Engineer: A tryptophan on a beta strand marks the site on our target, a DUF4160 domain-containing protein from Betaproteobacteria.

The target sequence is: MPVVFRYKSFRFFFYSNEGNPREAMHIHVRGAEGEAKFWLTPTVYLADSDGFDARTLRELRDAVITNKDLIERTWNDHFA

The starting minibinder is: DNNLSEANLERLITEQAPKHAKKFFGSDSPKVAEMMRKLAIADLKSGIIVAFAKKNGISAYELANTLLGGGMILDHLDEIEREIAEEKAAAQ

How do they meet?

Analyst: Every structure and outcome here is computed from a structural model, so the effects are plausible but have not been measured. The binder's middle helices cover the target's strand residues W39 and Y45 and the neighbouring loops. Its first and fifth helices meet a helical stretch of the target carrying A54, L57 and the arginines R55, R58 and R61.

Engineer: What does F to Y at position 52, in the binder's third helix, do?

Analyst: It is predicted to be tolerated, with no advantage, so the start remains the incumbent, the design to beat. Either ring rests against target A24, W39, T41 and P42, suggesting room for the hydroxyl but no use for it. Binder I49 also picks up target W39.

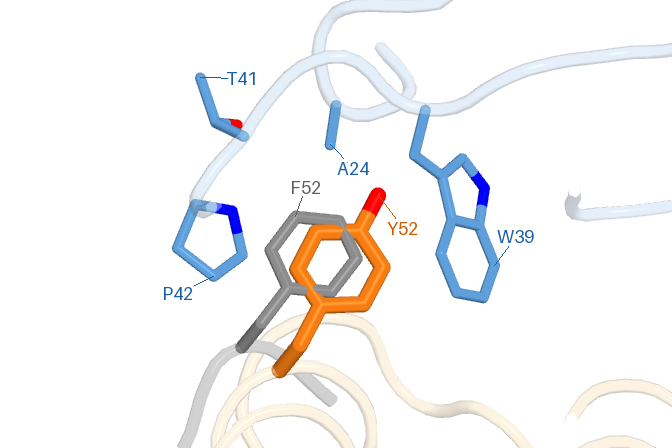
F to Y at position 52, with the old side chain gray, the new one orange, and target A24, W39, T41 and P42 blue. These views use one predicted model apiece and draw its polar contacts as dashes; the text follows the consensus of the predictions, so the two can differ.

Engineer: And E to D at position 81, in the fifth helix?

Analyst: The variant performs about the same in silico, and E81 stays. The shorter acid loses its packing against target R55 but preserves the salt bridge, which may be what matters.

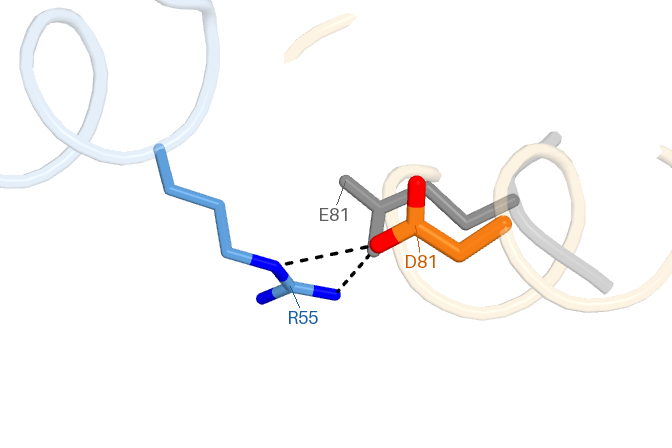
E to D at position 81, beside target R55.

Engineer: How about F to L at position 24, in the first helix?

Analyst: The modelled interface improves, and this becomes the incumbent. Phenylalanine leans on target L57, whereas L24 makes a hydrogen bond with target A54, backbone to backbone. Binder I49 gains contact with target W39, and binder L74 with target A54. Since leucine's side chain cannot make that bond, the smaller residue probably helps by letting the chains settle together.

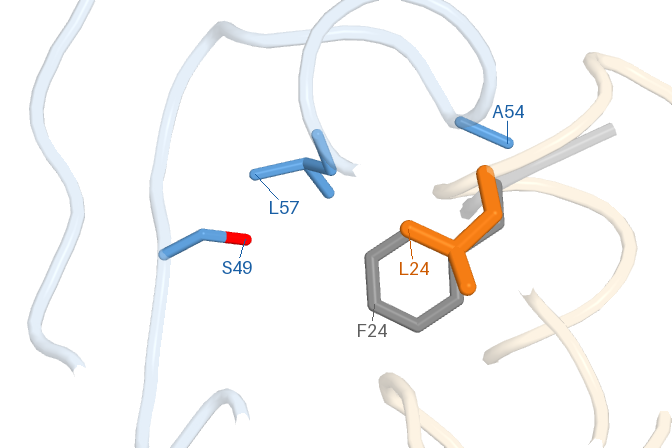
F to L at position 24, with target S49, A54 and L57.

Engineer: With L24 in place, what about D to E at position 43, in the second helix?

Analyst: Predicted binding is essentially unchanged, so D43 remains. Both acids lie against target Y45 and hydrogen-bond to it. Binder I49 loses target W39 at no evident cost, so that contact alone is a poor guide to outcomes.

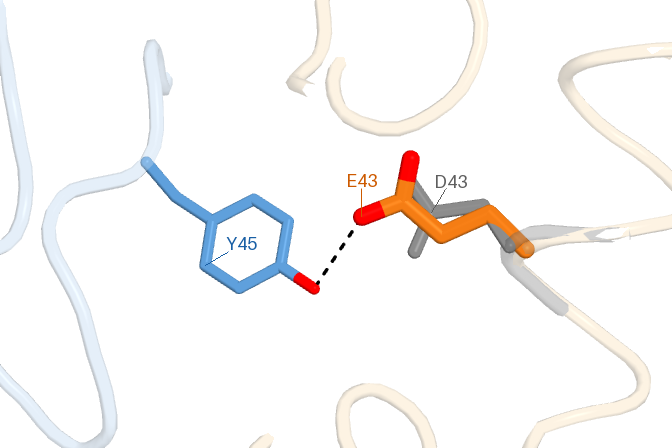
D to E at position 43, beside target Y45.

Engineer: What follows from F to W at position 25, in the first helix?

Analyst: It underperforms the incumbent in silico. Both rings touch target A54, but binder L74 loses that alanine and binder I49 loses target W39, while binder N56 gains target A24. The larger indole may shift how the binder sits, though its own contact doesn't explain the decline.

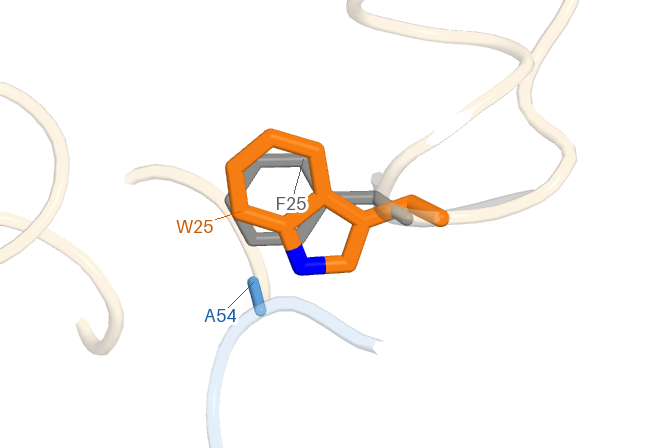
F to W at position 25, beside target A54.

Engineer: And G to I at position 70, in the loop before the fifth helix?

Analyst: That is predicted to be severely damaging. Glycine only grazes target Y45 and L46, and isoleucine packs against both. However, binder D43 loses its hydrogen bond and packing with target Y45, and binder I49 leaves target W39. The branched side chain seems to crowd out existing interactions, and may also strain the loop.

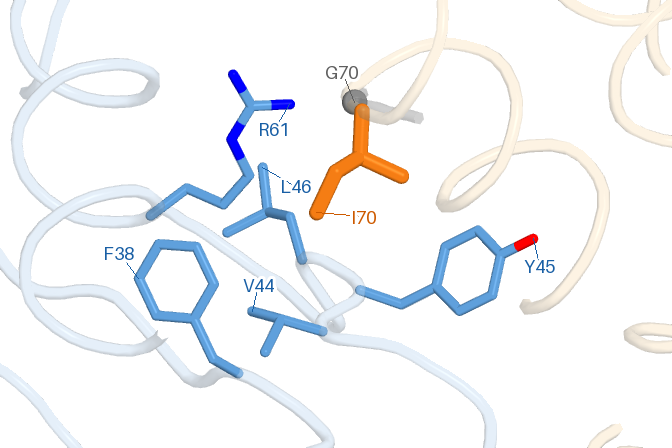
G to I at position 70, among target F38, V44, Y45, L46 and R61.

Engineer: How does L to W at position 77, in the fifth helix, fare?

Analyst: The modelled interface deteriorates sharply. Leucine nestles among target A54, R55 and R58, while tryptophan reaches only R55. That arginine loses its salt bridge to binder D78 and its packing with binder E81, and binder I49 loses target W39. The indole is probably too bulky to sit among these charge pairs.

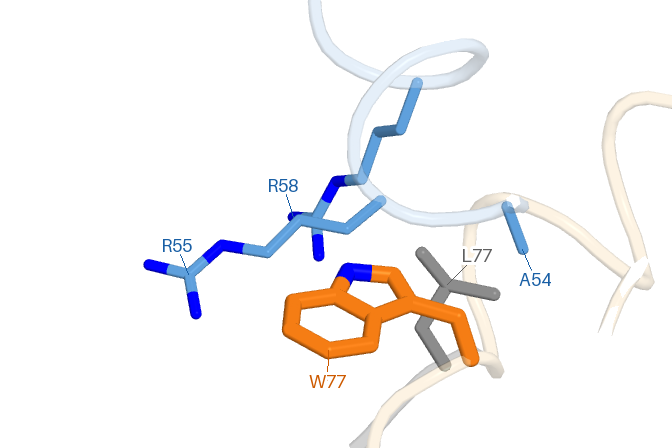
L to W at position 77, with target A54, R55 and R58.

Engineer: In the same helix, what about D to W at position 75?

Analyst: This substitution is predicted to weaken binding. Aspartate forms a salt bridge with target R61, which tryptophan hardly reaches. Binder N56 gains target A24 and binder I49 loses target W39, but the missing charge pair is the likelier cause.

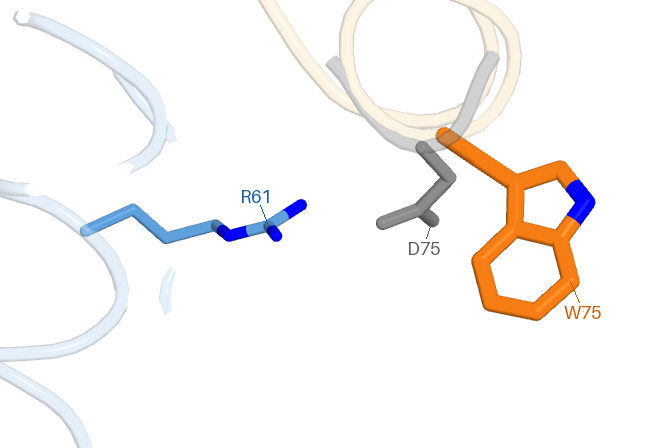
D to W at position 75, beside target R61.

Engineer: What does E to V at position 81 do?

Analyst: It underperforms in silico. Glutamate pairs with target R55, but valine finds no lasting partner. Binder D78 switches from target R55 to R58, and binder I49 and T66 both lose target W39. Given that aspartate is tolerated here, charge appears to matter more than length.

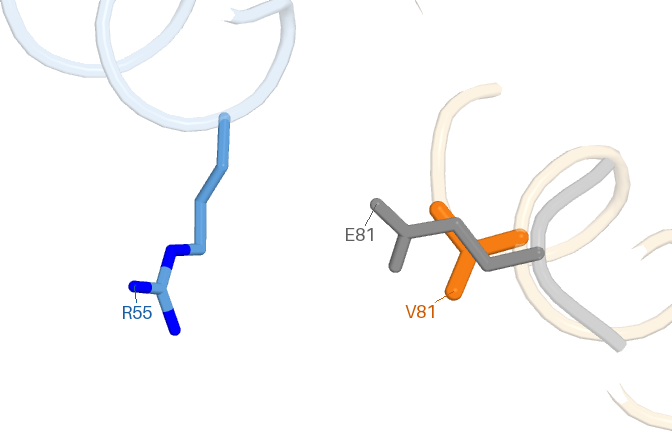
E to V at position 81, near target R55.

Engineer: And T to F at position 66, in the fourth helix?

Analyst: The prediction is weaker binding. In the incumbent, threonine sits against target W39 and Y45 and hydrogen-bonds to the backbone of target A47. Phenylalanine contacts only A47, and binder I49 and I58 also come away from target W39. The ring apparently cannot fit where threonine does.

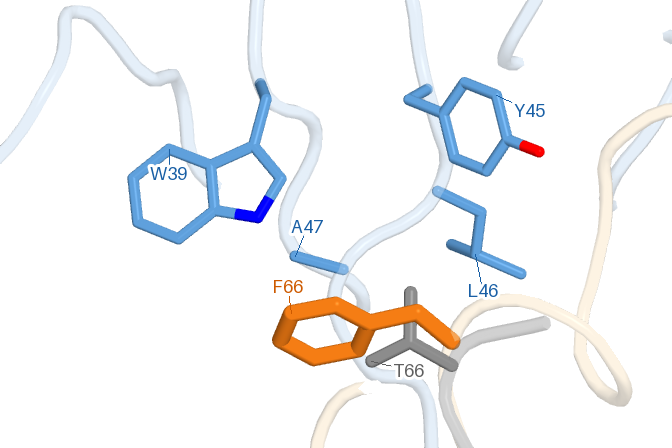
T to F at position 66, with target W39, Y45, L46 and A47.

Engineer: What about D to E at position 78, in the fifth helix?

Analyst: The variant is level with the incumbent in silico, so D78 is kept. Aspartate pairs with target R55, and the longer glutamate bridges both R55 and R58. An added salt bridge can bring little, perhaps because it costs flexibility and contact with water.

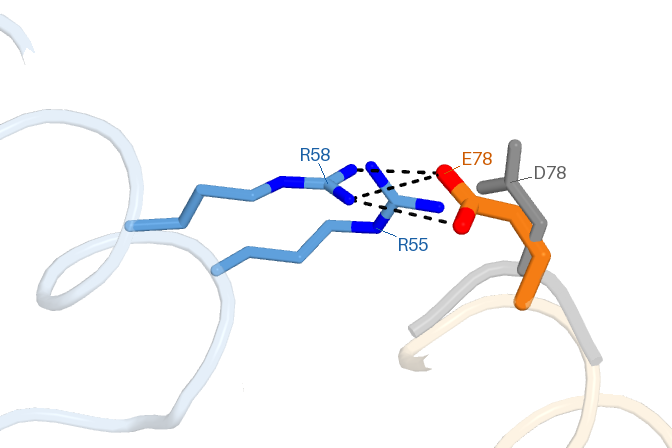
D to E at position 78, with target R55 and R58.

Engineer: How does G to Q at position 71, in the binder's loop, come out?

Analyst: It is predicted to be damaging. Glycine brushes target Y45 and R61, and glutamine merely skims R61. Binder I49 loses target W39, and binder E81 stops packing against target R55. The direct contacts explain little, though the loop may need glycine's backbone freedom.

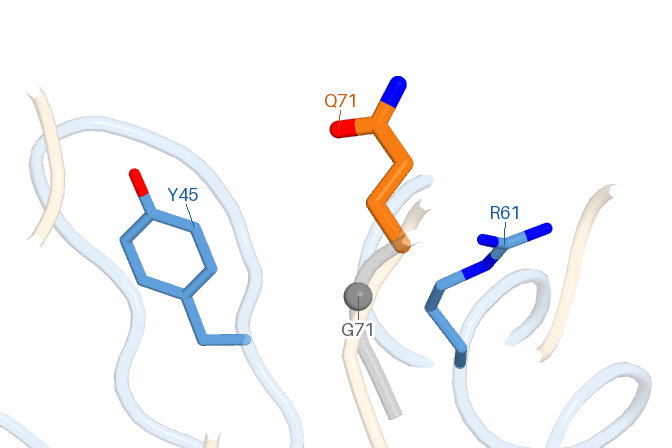
G to Q at position 71, near target Y45 and R61.

Engineer: And D to V at position 43?

Analyst: The modelled interface deteriorates. Valine cannot make aspartate's hydrogen bond to target Y45 and scarcely meets the ring, while binder I49 loses target W39. Since glutamate serves equally well as the original, this position likely needs a hydrogen-bond acceptor.

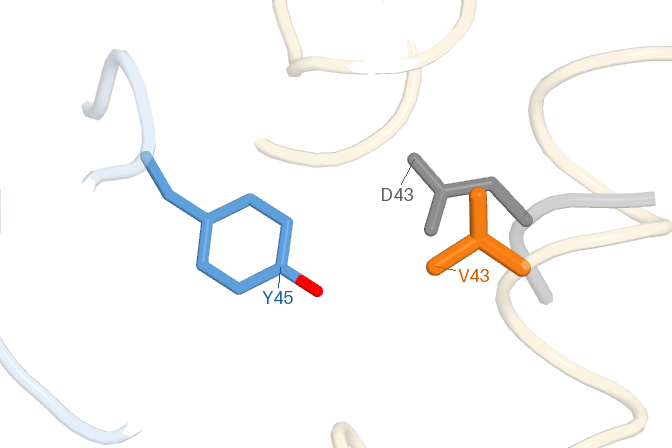
D to V at position 43, beside target Y45.

Engineer: What happens with L to V at position 77?

Analyst: It outperforms the incumbent in silico and is carried forward alongside L24. Valine keeps target A54 and R55 but lets go of R58, which gains a salt bridge to binder D78. Binder E81 loses its packing on target R55. Together with the tryptophan result, this suggests a compact side chain fits better among the arginines. The new bridge may not be the reason, because binder E78 makes it without benefit.

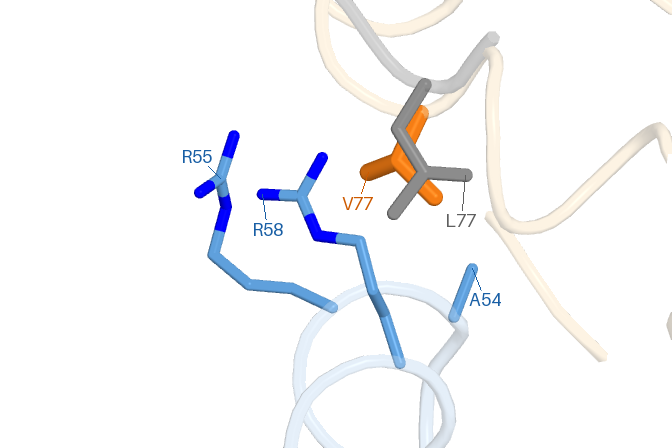
L to V at position 77, with target A54, R55 and R58.

Engineer: On that background, what about T to V at position 66?

Analyst: This is predicted to strengthen binding, and V66 joins the incumbent. Valine has nearly threonine's shape, with a methyl replacing the hydroxyl. It gives up the hydrogen bond to target A47 but still rests on target W39 and Y45, whose rings plausibly prefer a fully nonpolar neighbour.

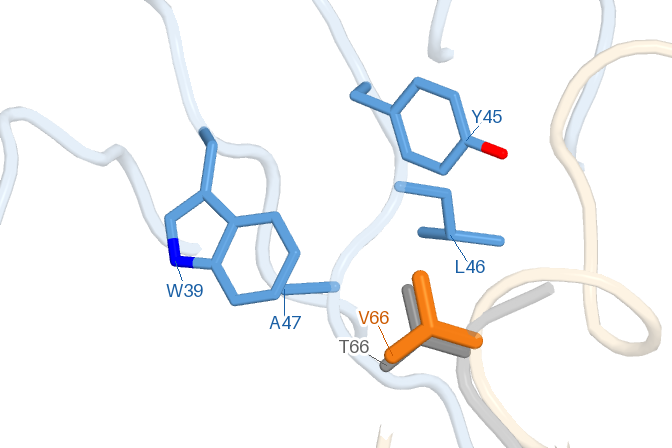
T to V at position 66, with target W39, Y45, L46 and A47.

Engineer: How does D to V at position 43 fare now that the binder has V66 and V77?

Analyst: It underperforms in silico here too. The hydrogen bond and close packing with target Y45 disappear, and binder I49 parts from target W39. The preference for an acceptor seems to hold in both backgrounds.

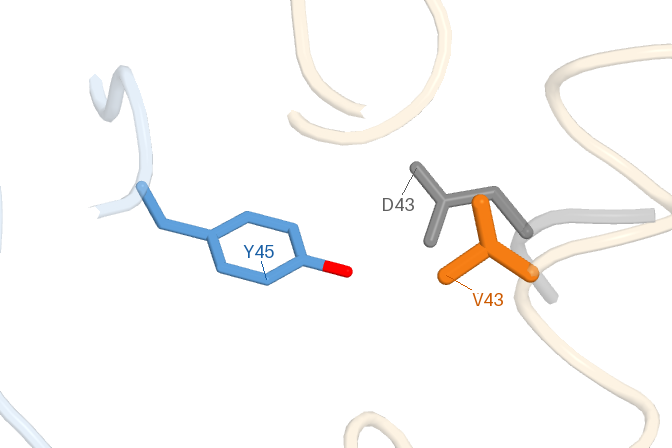
D to V at position 43, shown with target Y45.

Engineer: And V to N at position 66?

Analyst: It is predicted to weaken binding, so V66 stays. Asparagine trades target W39 and Y45 for A47, and binder I49 also loses target W39. Across the four residues compared here, a small, beta-branched shape appears to suit the rings, especially when nonpolar.

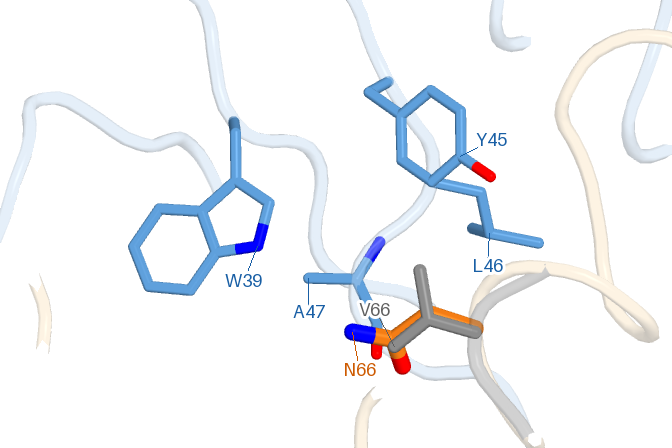
V to N at position 66, with target W39, Y45, L46 and A47.

Engineer: Which design leads overall?

Analyst: The one combining F to L at position 24, T to V at position 66 and L to V at position 77. It far outperforms the start in silico, and its interface is predicted with confidence.

Its sequence is: DNNLSEANLERLITEQAPKHAKKLFGSDSPKVAEMMRKLAIADLKSGIIVAFAKKNGISAYELANVLLGGGMILDHVDEIEREIAEEKAAAQ

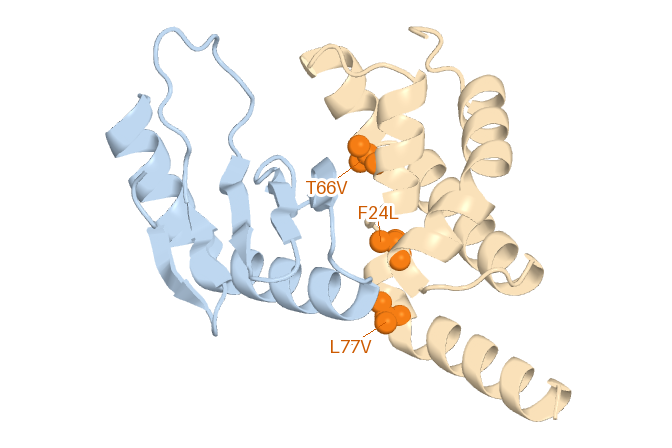
The whole final complex, with the target pale blue, the binder pale orange and the side chains that differ from the start as orange spheres.

Engineer: So what does this target want from a binder?

Analyst: Around target W39 and Y45, the predictions favor nonpolar cover from binder I49, I58 and a compact V66. They accept either F or Y at binder position 52, and favor an acid at position 43 to hydrogen-bond with target Y45.

Along the target's helical stretch, they favor binder L74 and a small V77, which in the final model touches target A54, R55 and R58. Acids at binder positions 75, 78 and 81 pair with the arginines. Leucine is preferred to phenylalanine at binder position 24, between K23, which hydrogen-bonds to the backbone of target S49, and F25, which rests on target A54.

In the binder, the predictions argue against tryptophan at 25 or 77, phenylalanine or asparagine at 66, large replacements for the glycines at 70 and 71, and exchanging the acids at 43, 75 or 81 for hydrophobic side chains.